The target is a thioesterase family protein from Clostridiaceae.

Target sequence: MELGMEHTSQFIVEEHHSAEFLGSGDLEVLATPALIAFLEKTCKDSIRPAMEKELTSVGIHIELDHLKASLIGAQIRCTSEVVAQEGKLIRFTVKAESNGSLIAQGKHTRAIVDRERFLAGLNK

Starting minibinder: SVYIISETGVTREGDDIFVDIQIRKRAEDGEIIKEVRVRFPVPPDDENPEEEAERAARRLARILLS

Folding the sequences together gives this model.
Amino acid sequence: MELGMEHTSQFIVEEHHSAEFLGSGDLEVLATPALIAFLEKTCKDSIRPAMEKELTSVGIHIELDHLKASLIGAQIRCTSEVVAQEGKLIRFTVKAESNGSLIAQGKHTRAIVDRERFLAGLNK
Amino acid sequence: SVYIISETGVTREGDDIFVDIQIRKRAEDGEIIKEVRVRFPVPPDDENPEEEAERAARRLARILLS
Repeated sequence: MELGMEHTSQFIVEEHHSAEFLGSGDLEVLATPALIAFLEKTCKDSIRPAMEKELTSVGIHIELDHLKASLIGAQIRCTSEVVAQEGKLIRFTVKAESNGSLIAQGKHTRAIVDRERFLAGLNK
Repeated sequence: SVYIISETGVTREGDDIFVDIQIRKRAEDGEIIKEVRVRFPVPPDDENPEEEAERAARRLARILLS
């Protein structure tokens, strides 16, 4: 993976992403776990094209400051940047923005693994 | 099998109050399988931010790591 590589994805906050729907809170706003999923997907997709077909990546660490709430219908722009590669580990910085404002920022680590071997280990 | 351990904290930065949550999913041998750390603000007049942090930690563990 190339250091400094960026990837951006956009998501619309839907009812099934809300804190009330997921049970992580009582409000009809974007839930932190859904935002984490948006950011992990952004990181996963950023490195997918450079990976061999039999390999995949799994998220093993995320650190996130969720700074602002977002209503259903908001457009969330998620950006990842590759900042290190250490063996099978890829480290990212991440941010999320809505309406020109930063709503979250943090760090994420993914481990590159062989798809079949990883799944086989889970079934033992 | 696996197990989940959570830690919560409250941090004050000026007039702002933040909740900090750390959740680790571990294998039987203690190896960390996944770690989640989140920080978010709560209202500055919140009477019990520690209880809110503990509630949020249980919900996040259920959703993200169960």

Every effect reported here rests on how a predicted structure's interface is rated, so structures and outcomes alike are computed, not measured.

What does K34I/E35Y do to the binder's third strand? Binder K34 forms a salt bridge with target E40 and touches I60, while binder E35 pairs its backbone with target I60 and I62 and hydrogen bonds to H61. The candidate ranks far worse, and its position on the target becomes uncertain. Losing the salt bridge may contribute, but the substitutions cannot be judged separately.

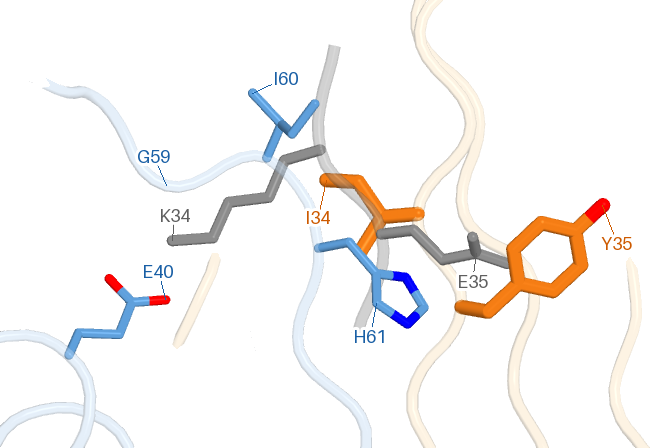
K34I/E35Y is laid onto the starting pose near target E40, I60 and H61, with old side chains gray, new ones orange and target residues blue. Here and below, any dashes link polar atoms that lie close in one sampled model; the text follows the consensus of the predictions, so the two can differ.

How does I63Y fare on the binder's helix? The isoleucine rests against target L22, S24 and P33. Predicted affinity is higher, and this candidate becomes the template, the best design so far and the base for further substitutions. Y63 keeps only the contact with P33. Aromatic rings often sit well against proline, which may explain the gain.

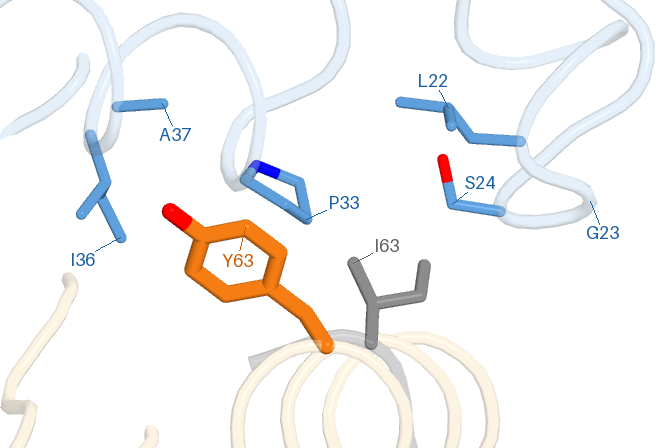
I63Y is shown with target L22, S24, P33 and I36.

What happens when R39E reverses a charge on the strand? Binder R39 makes backbone hydrogen bonds with target L64 and H66. The predicted effect is strongly negative, with no reliable binding arrangement. Glutamate could offer the same backbone bonds, so repulsion from the target's nearby D65 is a plausible cause.

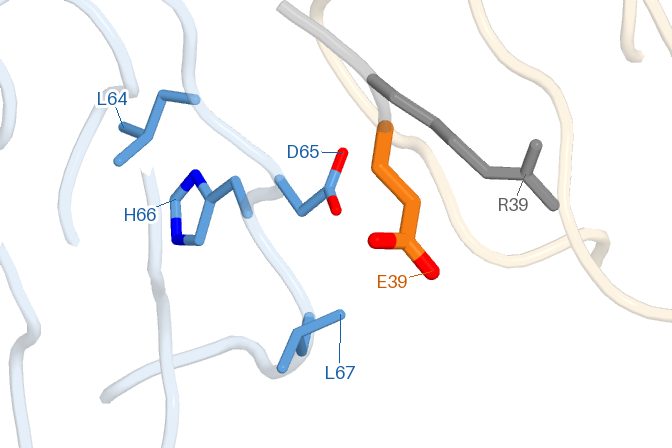
R39E is laid onto the template's pose beside target L64, D65 and H66.

What comes of replacing arginines with R26I/R59Q? Binder R26, on the second strand, has no lasting contact with the target, and R59, on the helix, lies against target G23 and S24. The candidate ranks better and is the new template. I26 stays out of contact, Q59 meets target L22 and P33, and binder Y63 gains a hydrogen bond to target E40. A shorter residue at 59 may let the helix settle, though R26I could also contribute.

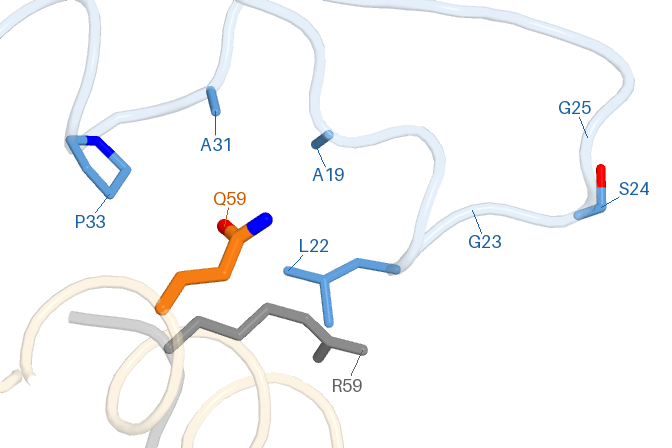
R59Q is shown among target L22, G23, S24 and P33.

What about E35K/L60V? Binder E35 pairs with the target strand and hydrogen bonds to H61, and binder L60 touches target P33. The combination is computed to be highly unfavorable, and the binder has no dependable placement. Lysine may suit H61 poorly, or valine, shorter and less at home in helices, may cover P33 less well.

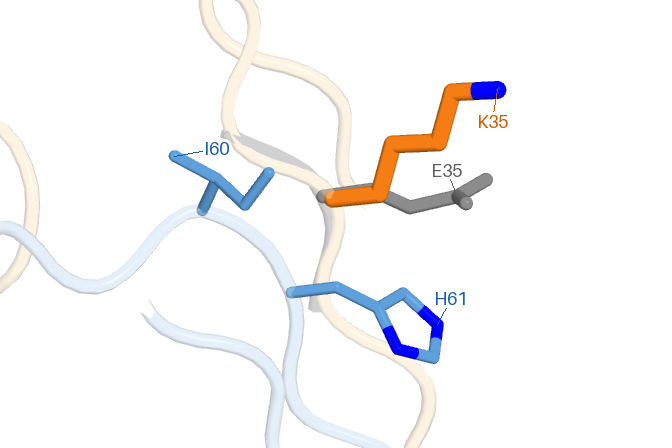
E35K is shown beside target I60 and H61.

How does K34E/E35L/A56M play out? Binder K34 bridges to target E40, E35 bonds with target I60, H61 and I62, and A56 makes no regular contact. Predicted affinity is much lower. E34 now hydrogen bonds to H61, and L35 keeps its backbone pairing only with I62. M56 reaches target S24, T32 and P33, but binder V38 loses T32, Q59 loses L22, and E52 comes near the like-charged target D26. Weaker strand pairing and charge repulsion probably outweigh the added packing.

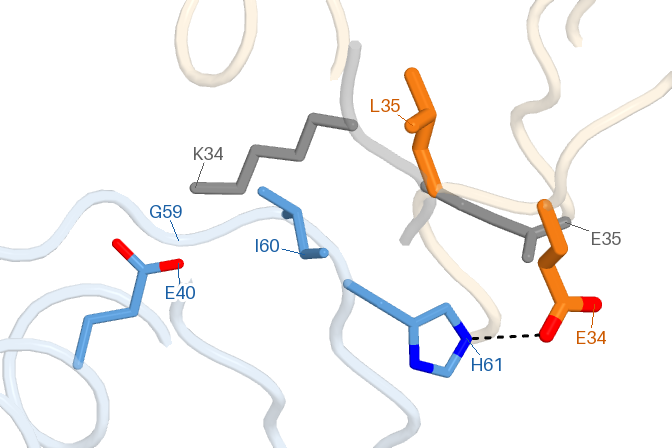
K34E and E35L are shown with target E40, G59, I60 and H61.

What does E35P do by itself? The glutamate's backbone pairs with target I60 and I62, and it also touches H61. This candidate ranks far below the template, and the prediction cannot place it with confidence. Proline lacks a backbone NH and bends strands, so it likely breaks the pairing.

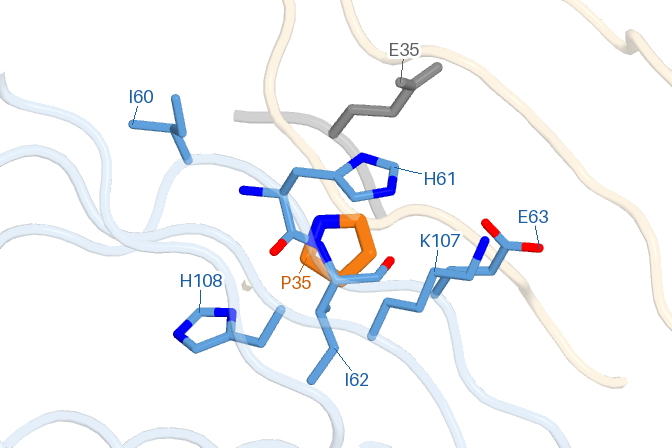
E35P is laid onto the template's pose next to target I60, H61 and I62.

What is the effect of adding hydrophobic bulk with V36I/A56L? Binder V36 sits against target I62, while A56 has no stable contact. The predicted effect is positive, and both substitutions carry forward. Binder I36 still meets I62 and L56 reaches target T32, although Q59 loses L22. Either larger side chain may fill spare room at the interface.

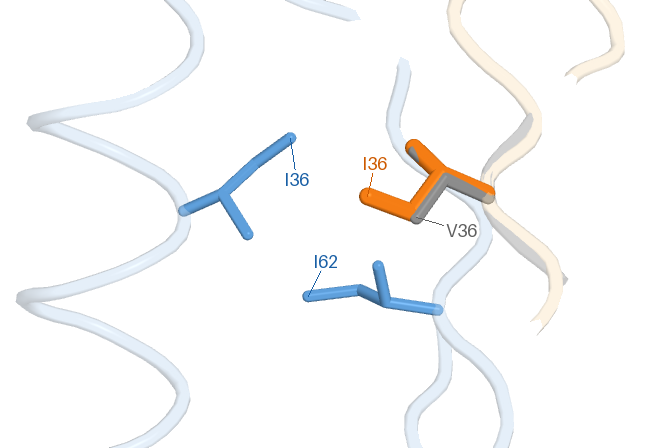
V36I is shown with the target's I36 and I62.

Where does I36A/L60N/Y63L lead? Binder I36 touches target I62 and L60 touches P33, while Y63 lies along target P33, I36 and A37 and hydrogen bonds to E40. The candidate ranks much worse. The binder shifts, A36 hardly reaches I62, N60 hydrogen bonds to the target's S24 backbone, and L63 moves onto L22, S24 and P33. Binder K34 loses its salt bridge, although R55 gains one with target D26. Shrinking or polarizing these side chains together probably undermines the hydrophobic core of the interface.

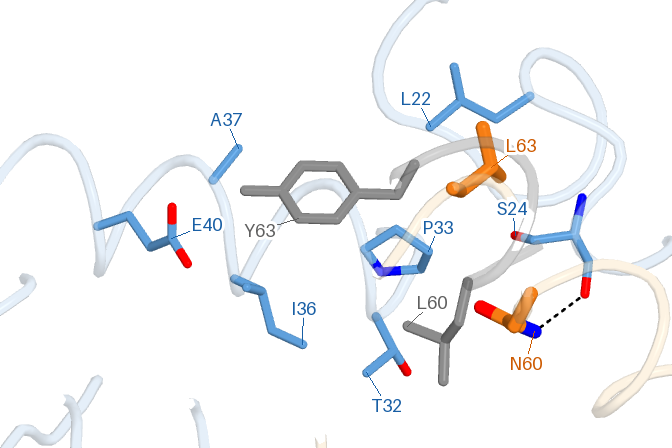
L60N and Y63L are shown with target L22, S24, P33, I36 and E40.

What does the conservative I33L change? Binder I33 only grazes target I60. Predicted affinity is essentially unchanged, and the template stays. Leucine is just as distant from I60, so the shape of this side chain seems to matter little.

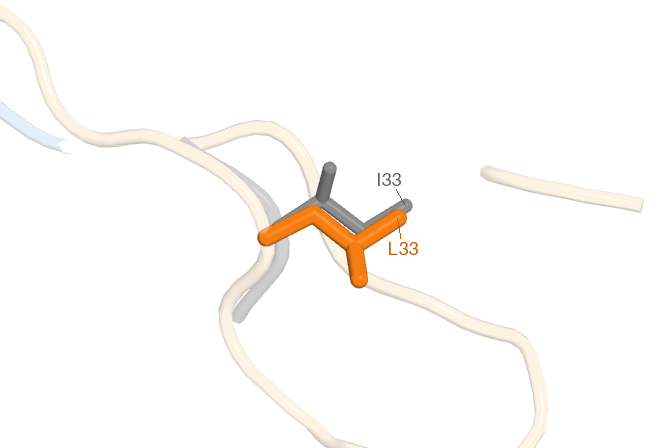
I33L is shown with no target residue close enough to draw.

How are the tyrosines of K34Y/L60Y received? Binder K34 bridges to target E40 and touches G59 and I60, and binder L60 contacts P33. The pair is computed to be very unfavorable, leaving the binding mode uncertain. Y34 cannot make the salt bridge and Y60 may crowd P33, and either could be responsible.

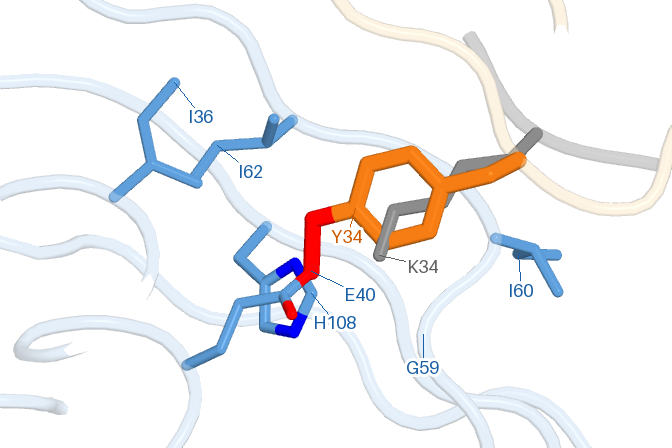
K34Y is shown near target E40, G59 and I60.

What follows from Q59M/L60F? Both binder residues lie against target P33. Predicted affinity is far lower. M59 spreads over target L22, G23, S24 and P33, and F60 over T32, P33 and I36. However, binder L56 loses T32, and Y63 loses target P33 and I36. The bulkier pair seems to gain its contacts by displacing its neighbors.

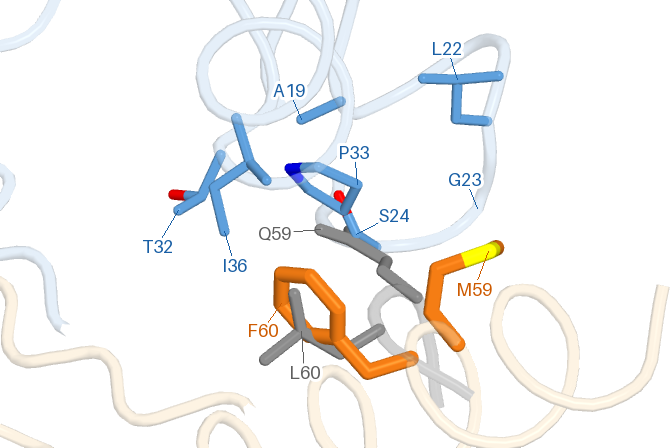
Q59M/L60F is shown with target L22, S24, T32, P33 and I36.

What does the charge swap E52K do on the helix? Binder E52 has no persistent contact with the target. The candidate ranks better and takes over as the template. K52 lies against target L22, and binder F40 now touches L22 too. Lysine's long aliphatic stem suits a leucine neighbor, and removing a negative charge may also help in the vicinity of target D26.

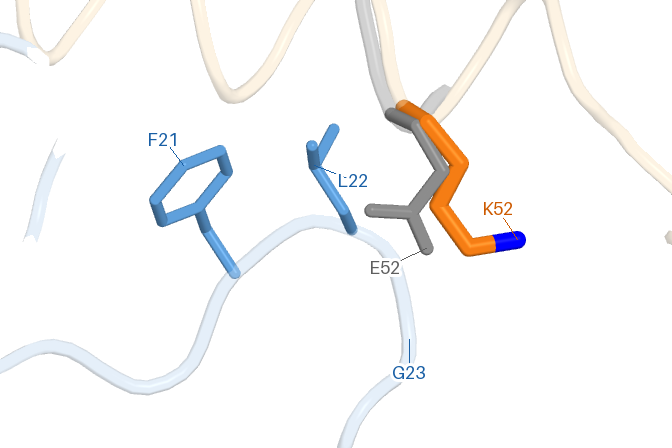
E52K is shown beside target F21, L22 and G23.

What about E31T, in a binder loop? E31 makes no sustained contact with the target. The predicted effect is neutral, so the substitution is not kept. T31 also stays clear of the target, which likely explains the indifference.

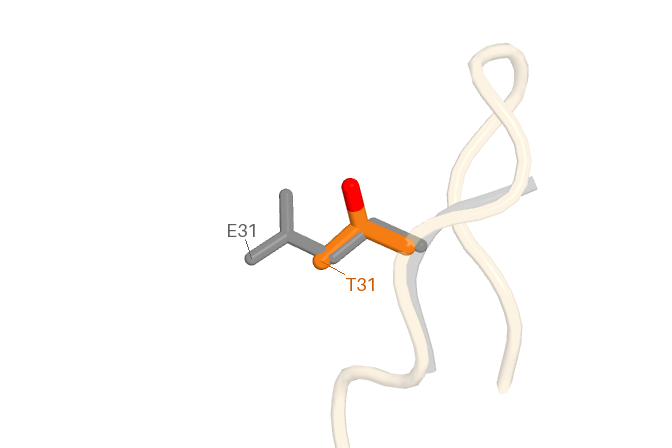
E31T is shown with no target residue within drawing range.

How does Q59W fare alone? The binder's glutamine touches target P33. The predicted effect is large and negative. W59 covers target L22, G23, S24 and P33 and hydrogen bonds to the L22 backbone, and binder R55 gains a salt bridge with D26. Yet binder F40 loses L22, and Y63 loses target P33 and I36. As with Q59M/L60F, bulk here appears to lever Y63 out of place, so extra contacts need not mean a better design.

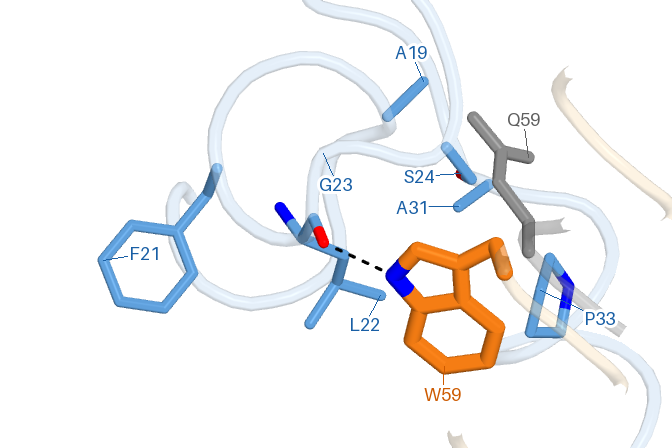
Q59W is shown among target L22, G23, S24 and P33.

What does R37K do in the middle of the strand? Binder R37 pairs its backbone with target I62 and L64 and leans on E63. The candidate ranks about level with the template, which is retained. K37 reproduces these contacts, suggesting that either long, positive side chain serves beside the acidic E63.

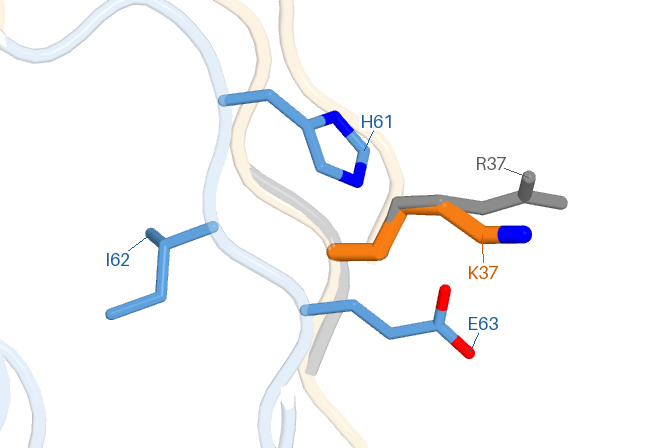
R37K is shown with target H61, I62 and E63.

What results from F40E/P41K/Q59A? Binder F40 touches target F21, L22 and H66, P41 touches L67, and Q59 touches P33. The set is computed to be favorable and becomes the template. Binder E40 hydrogen bonds to target T32 and stays against H66, while K41 keeps L67 and adds a backbone bond with H66. A59 meets target S24, and R55 now bonds to the backbone of G23 and G25. Binder E35 loses its hydrogen bond to H61, L56 loses T32 and Y63 loses P33. Replacing proline frees an NH that can extend the strand pairing, and alanine may let the helix approach the target loop, but no substitution is isolated.

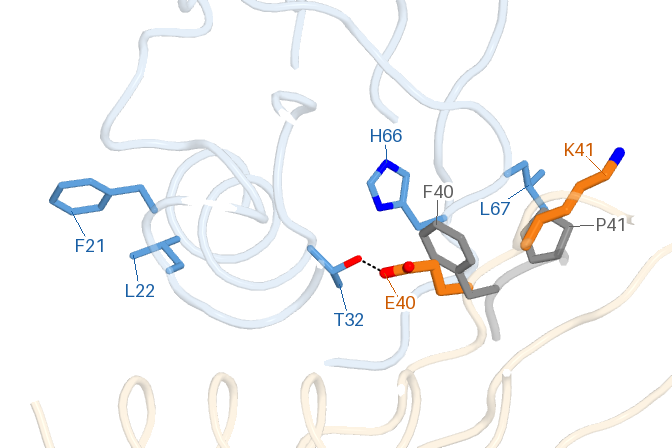
F40E and P41K are shown with target F21, L22, T32, H66 and L67.

How does R37K/R55Q compare? Binder R37 pairs with target I62 and L64, while R55 bonds to the G23 and G25 backbone and forms a salt bridge with D26. Predicted affinity hardly moves, and the template stands. K37 again keeps its contacts. Q55 touches target S24 and hydrogen bonds to D26, and binder L56 regains T32, which may offset the lost salt bridge.

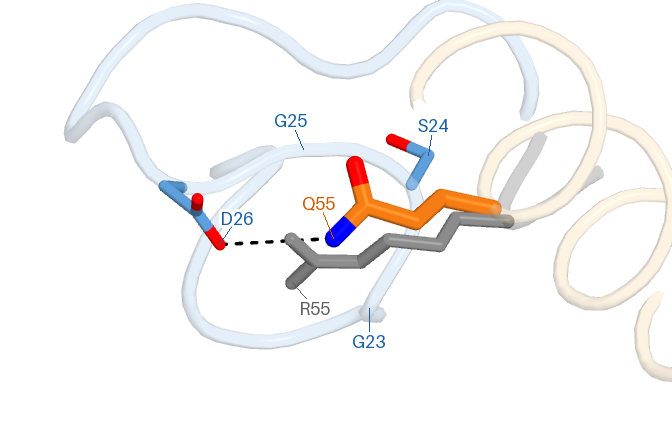
R55Q is shown beside target G23, S24, G25 and D26.

What does R39K/R62D bring? Binder R39 pairs with target L64 and H66 and by now bridges to D65, while binder R62 hydrogen bonds to the L22 backbone. The candidate ranks about the same and is not adopted. K39 keeps the backbone bonds without the salt bridge, and D62 makes no lasting contact. Neither lost interaction seems essential, and unlike R39E, R39K keeps a positive charge near D65.

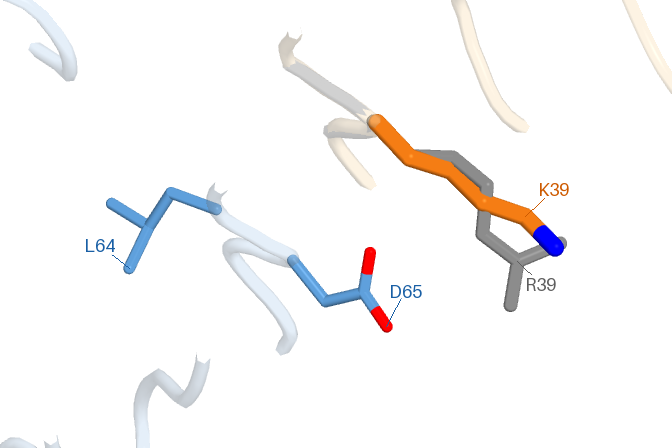
R39K is shown next to target L64 and D65.

The best design overall carries R26I/V36I/F40E/P41K/E52K/A56L/R59A/I63Y. It ranks far better than the starting minibinder, and its interface is predicted with confidence.

Final sequence: SVYIISETGVTREGDDIFVDIQIRKIAEDGEIIKEIRVREKVPPDDENPEEKAERLARALARYLLS

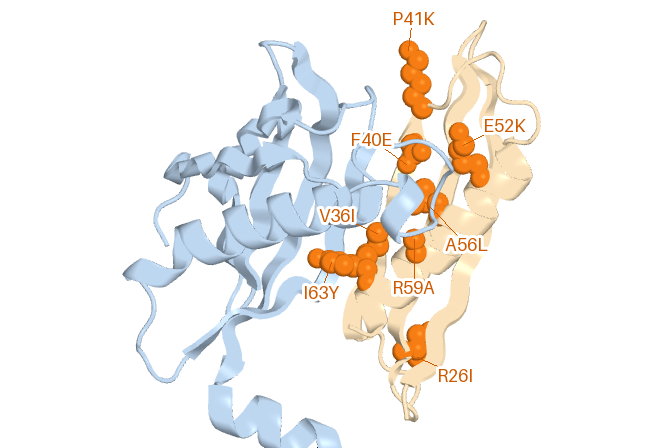
The final complex shows the target in pale blue and the binder in pale orange, with side chains that differ from the start as orange spheres.

The predictions favor a binder strand that pairs, through positions 35, 37, 39 and 41, with target I60, I62, L64 and H66. Along it they favor lysine at 34 facing target E40, a branched hydrophobic residue at 36 against I62, and arginine or lysine at 37 and 39 near E63 and D65. Proline at 35 and glutamate at 39 are the clearest things to avoid. Every candidate that replaced K34 or E35 ranked far worse, though most carried several substitutions.

On the binder's helix, the predictions favor leucines at 56 and 60 around target P33, and tyrosine at 63 reaching target I36, A37 and E40. They also prefer lysine to glutamate at 52, and accept arginine or glutamine at 55 facing D26. Position 59 appears best kept modest in size, as alanine or glutamine, and bulky residues at 59 or 60 are best avoided, since they seem to displace Y63.